Mutating a minibinder against ribosomal protein uL5

The target is uL5, a protein of the large ribosomal subunit, from an unclassified member of the Pelagibacteraceae. The binding site spans a face of β-strands and the loops around it.

Target sequence: MSASIQELFNISDQLAKNLEIPHKLAVPKMTKIVVNAGIGSIKEDNKAIEKMKKDLSLITGQAPVVRLSKKAIASFKIRKGMPVGLSVTLRKNIMMEFYDRLVNIAMPRIKDFRGYSKKSFDGQGNITIGIKDHIIFPEISVENVENIFGFDITIATSATNDKEGYELLKLMNFPFLN

Starting binder sequence: PDYEKFTREQLEKEAIYLKKRLRNFFGQLATYQDDDEAEFVKRIARAKIKKFGKQLEEVERLLQ

All structures and binding effects here are calculated, and none is measured. Each mutant of the 64-residue binder is made from and compared with the reference, the best design so far, which begins as the starting sequence.

1. How does the binder respond to Y17D in helix 1? Predicted binding is weaker. The tyrosine rests against target K132, whereas the mutant cannot be placed reliably. Aspartate could in principle pair with lysine, so the result suggests that the ring's broad surface is more useful here than a negative charge.

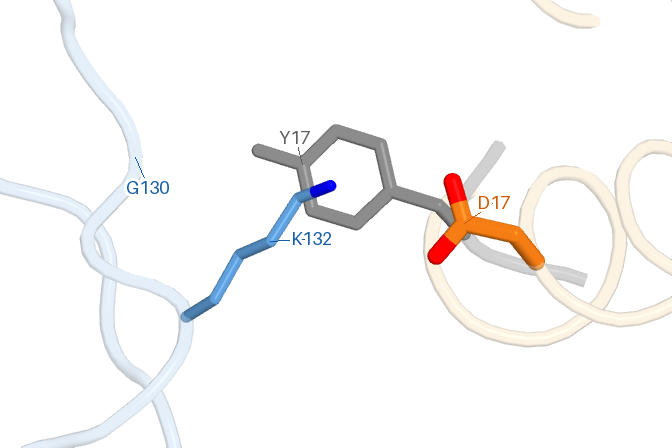
Y17D near target G130 and K132, with the old side chain gray, the new one orange and target residues blue. These views use one predicted model apiece and draw its polar contacts as dashes; the discussion ignores those that don't recur across predictions.

2. What does N24K, also in helix 1, do? It is strongly disfavored by the calculation. The asparagine lies against target G38 and hydrogen-bonds to target R67 and D152. With lysine, the binding mode is uncertain. A long, positive side chain may fit poorly in this space and be repelled by R67.

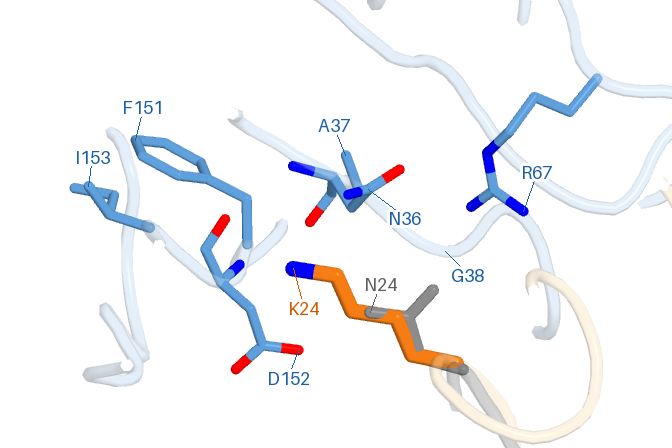
N24K, overlaid on the earlier design's pose, near target G38, R67 and D152.

3. What follows from R21I in helix 1? Predicted binding is much weaker. The arginine forms a salt bridge with target D152, which a short, nonpolar isoleucine cannot do. No dependable complex emerges, suggesting that this charge pair helps anchor the helix.

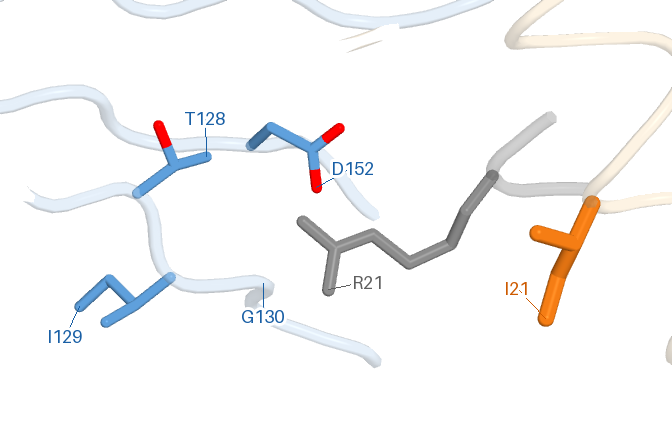
R21I near target T128, G130 and D152.

4. How does N24S+A30K+R43M fare? The combination is predicted to diminish binding greatly. Besides the hydrogen bonds of N24, it puts at risk the fit of helix 1's A30 against target K70, K71 and I73, and the salt bridge from helix 2's R43 to target D122. The mutant has no reliable placement, and the damage cannot be traced to one mutation.

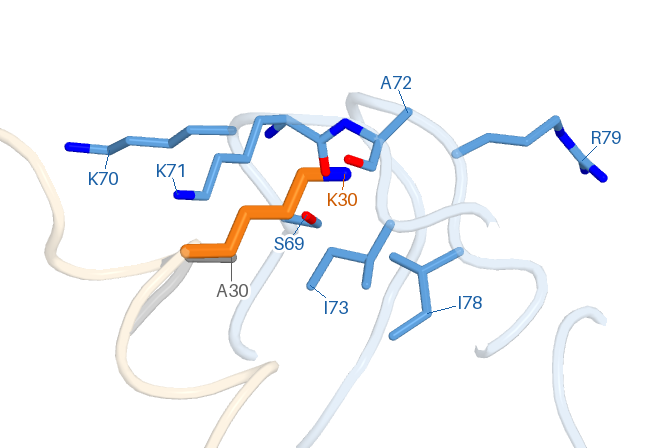
A30K, overlaid on the earlier design's pose, near target K70, K71 and I73.

5. What happens with F40I in helix 2? Predicted binding is about the same, and the reference stays. The phenylalanine covers target K32, N126, T154 and A156, while isoleucine keeps only N126. New contacts nearby may compensate: binder V41 meets target V34, and the binder's loop residue E37 gains a backbone hydrogen bond with target K32.

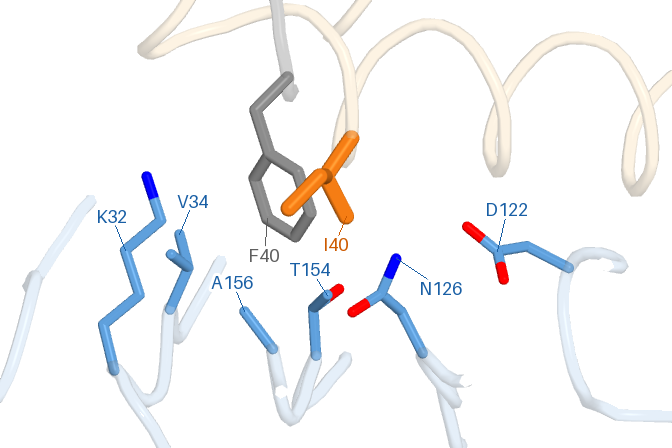
F40I near target K32, N126, T154 and A156.

6. What is the effect of K48F in helix 2? The calculation disfavors it. The lysine lies along target T128, but the phenylalanine mutant has no well-defined position on the target. A rigid ring may suit this polar surface less well than a flexible, charged chain.

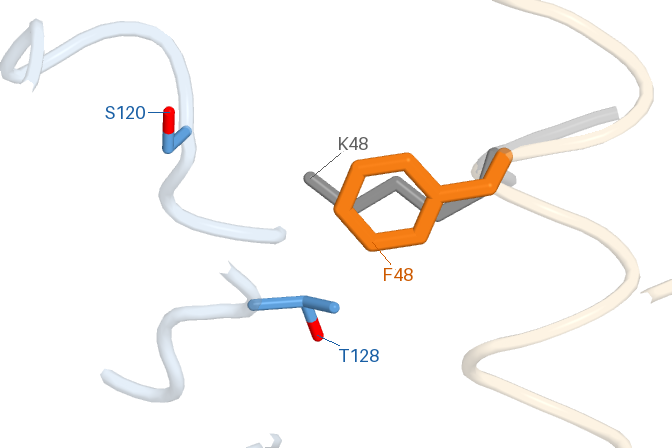
K48F near target S120 and T128.

7. What does G27L do in helix 1? It is predicted to boost binding and becomes the reference. Glycine only grazes target R67 and V84, whereas leucine reaches the hydrophobic loop residues F76 and I78. That contact, perhaps helped by a steadier helix, seems to outweigh the loss of a backbone hydrogen bond between binder A30 and target K70.

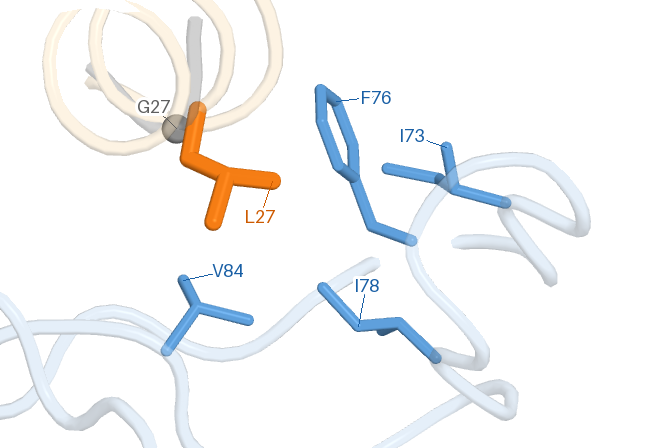
G27L near target F76, I78 and V84.

8. How does R21H+E37R+F40Y compare? Predicted binding is far weaker. In the reference, R21 pairs with target D152, E37 pairs with target K32 and R91, and F40 covers the patch around target T154. The mutant's placement is uncertain. Histidine is short and mostly neutral, and arginine at 37 would face positive charges, but the individual effects cannot be separated.

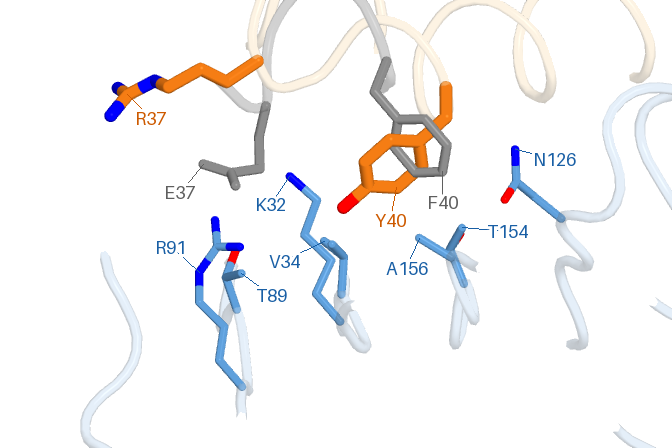
F40Y and E37R near target K32, R91, N126 and T154.

9. What comes of F40D in helix 2? It is heavily disfavored by the calculation. Aspartate makes a salt bridge with target K32 but gives up the ring's contacts with target N126, T154 and A156. Since isoleucine is tolerated, the cost in this background may come from replacing a nonpolar side chain with a charge that is hard to bury.

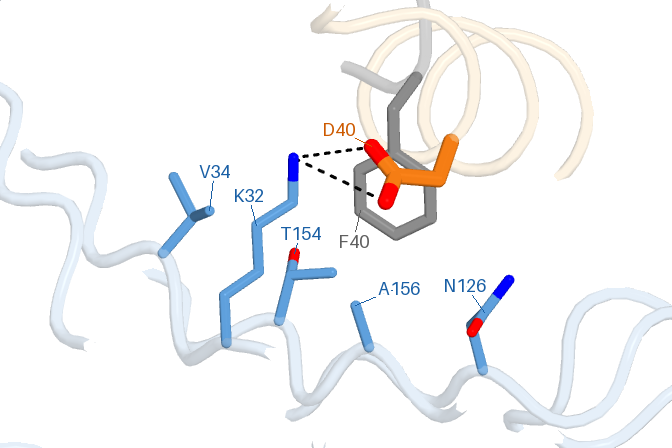
F40D near target K32, N126, T154 and A156.

10. What about R21E in helix 1? The calculation predicts much weaker binding and finds no trustworthy pose. Glutamate would put a negative charge opposite target D152, where arginine forms a salt bridge. Taken with R21I, this points to a need for a long, positive side chain.

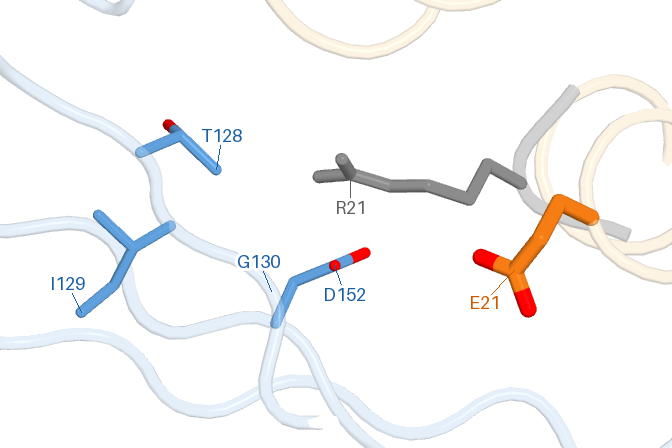
R21E near target T128, G130 and D152.

11. How does T31W+V41M+I44L fare? It is favored by the calculation and takes over as the reference. In helix 1, W31 trades threonine's hydrogen bond to target R67 for broad contact with target N36, R67, V84 and G85. In helix 2, M41 and L44 settle against target V34 and D122, respectively, which their predecessors only brush. The backbone hydrogen bond from binder A30 to target K70 also returns. Fuller packing is a plausible explanation, though no mutation is tested alone.

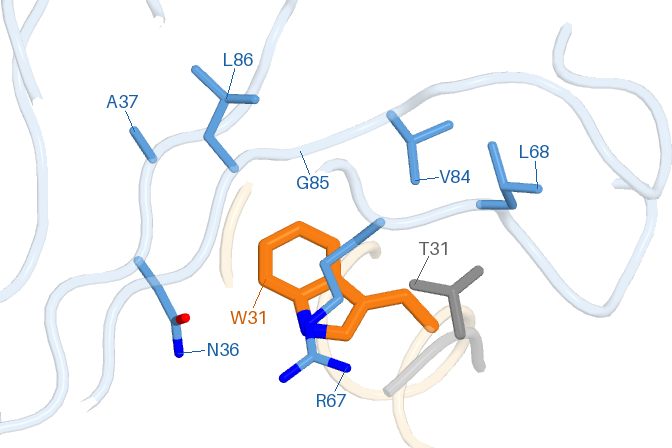
T31W near target N36, R67, V84 and G85.

12. What is the result of N24F+L29M+K42E? Predicted binding is much weaker. In helix 1, N24 by now only skims the target, while F24 presses against target N36, A37, G38 and D152. Position 29 stays marginal. In helix 2, K42E removes a like-charge encounter with target K70. These changes look helpful, but binder Q28 loses its hydrogen bond to target N36, so the new ring may be crowding its neighbor.

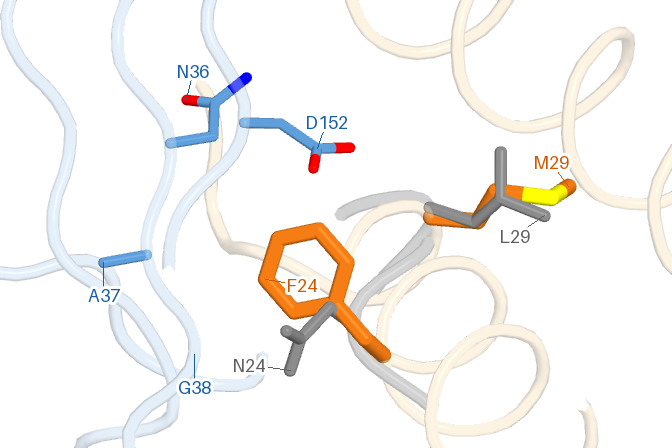
N24F and L29M, with target N36, A37, G38 and D152.

13. What does L27S+F40D+A47M do? Predicted binding is stronger, making this the new reference. S27 in helix 1 keeps leucine's contact with target V84 but releases I78, which binder R23 picks up. In helix 2, D40 swaps contact with target N126 and A156 for a salt bridge to K32. M47 reaches target F121 and D122, where alanine makes no lasting contact. F40D alone is disfavored in an earlier background, so either its surroundings now suit it or the other mutations outweigh its cost.

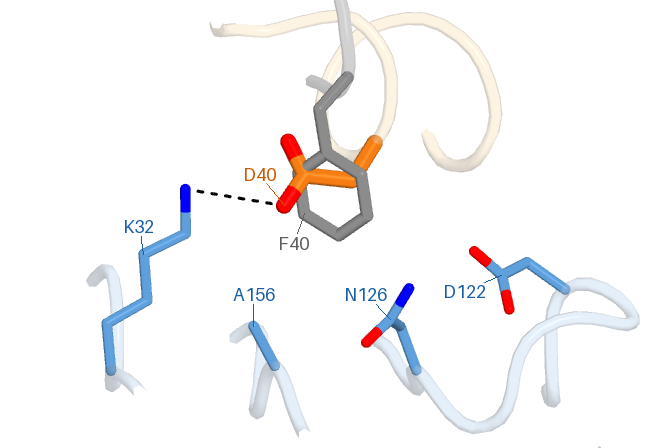
F40D near target K32, D122, N126 and A156.

14. How does N24V+S27I+R43E compare? It is predicted to diminish binding. In helix 1, V24 stays marginal, and I27 adds target F76 and I78 to serine's contact with V84. In helix 2, E43 loses arginine's salt bridge to target D122 and its contact with Q124, while binder L44 slips off target N126 and I127. The charge reversal is a likely contributor, though it is not isolated.

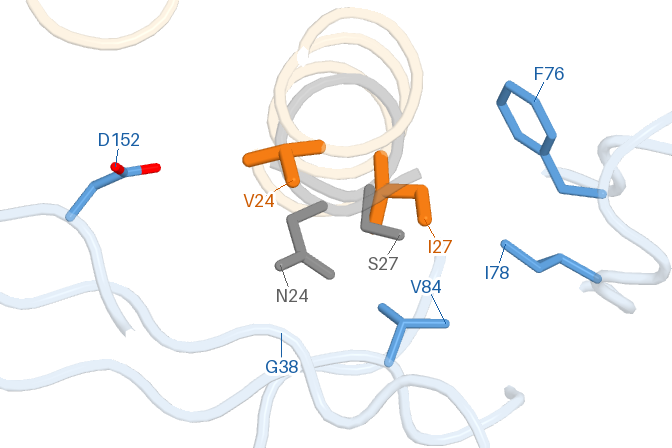
S27I and N24V near target G38, F76, I78, V84 and D152.

15. What happens with K20P+L22I+L44Y? The calculation strongly disfavors it and yields no reliable complex. In the reference, helix 1's K20 and L22 have little contact with the target, while helix 2's L44 nestles against target D122, N126 and I127. Proline may disrupt helix 1, and tyrosine may be too bulky at 44, but neither is tested alone.

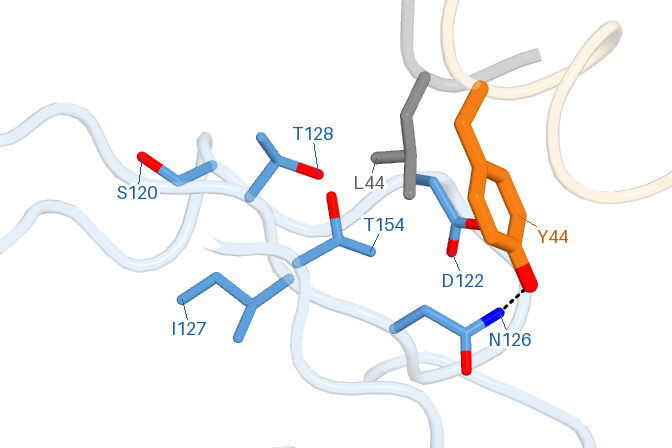
L44Y near target D122, N126, I127 and T128.

The best design overall is mutant 13, which differs from the start by G27S+T31W+F40D+V41M+I44L+A47M. Its predicted binding is far stronger, and its interface is modelled with confidence.

Final binder sequence: PDYEKFTREQLEKEAIYLKKRLRNFFSQLAWYQDDDEAEDMKRLARMKIKKFGKQLEEVERLLQ

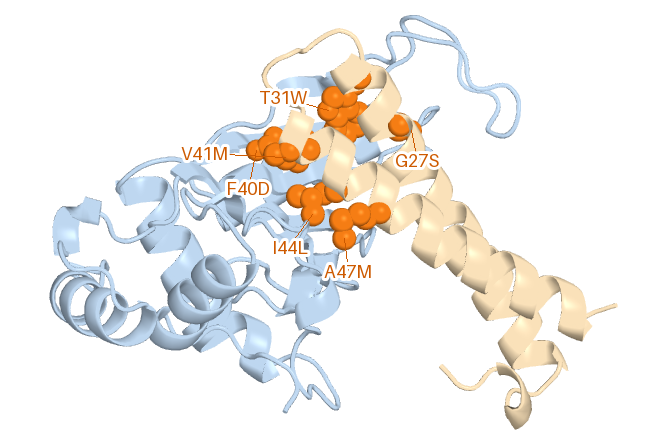
The final complex, with the target pale blue, the binder pale orange and side chains that differ from the start shown as orange spheres.

What does this target want from a binder? The predictions favor arginine at binder position 21, opposite target D152, and, on less direct evidence, at 43, opposite target D122. They also favor keeping Y17 and K48. In the final model, binder Q28 and Y32 hydrogen-bond to target N36, A30 lies against the target's K70 loop, and R23 and F26 meet target F76.

Around these anchors, the favored designs add hydrophobic surface, always through combined mutations at 31, 41, 44 and 47: W31 by target R67 and V84, M41 by V34, L44 by I127, and M47 by F121. Other positions appear to depend on context. Leucine is favored over glycine at 27, yet serine serves in the best design. Position 40 accepts phenylalanine or isoleucine, and aspartate appears in a favored design only alongside other changes.

The predictions argue against removing the positive charge at 21, placing lysine at 24 or putting phenylalanine at 48. More tentatively, they discourage a ring at 24, a negative charge at 43 and proline within helix 1.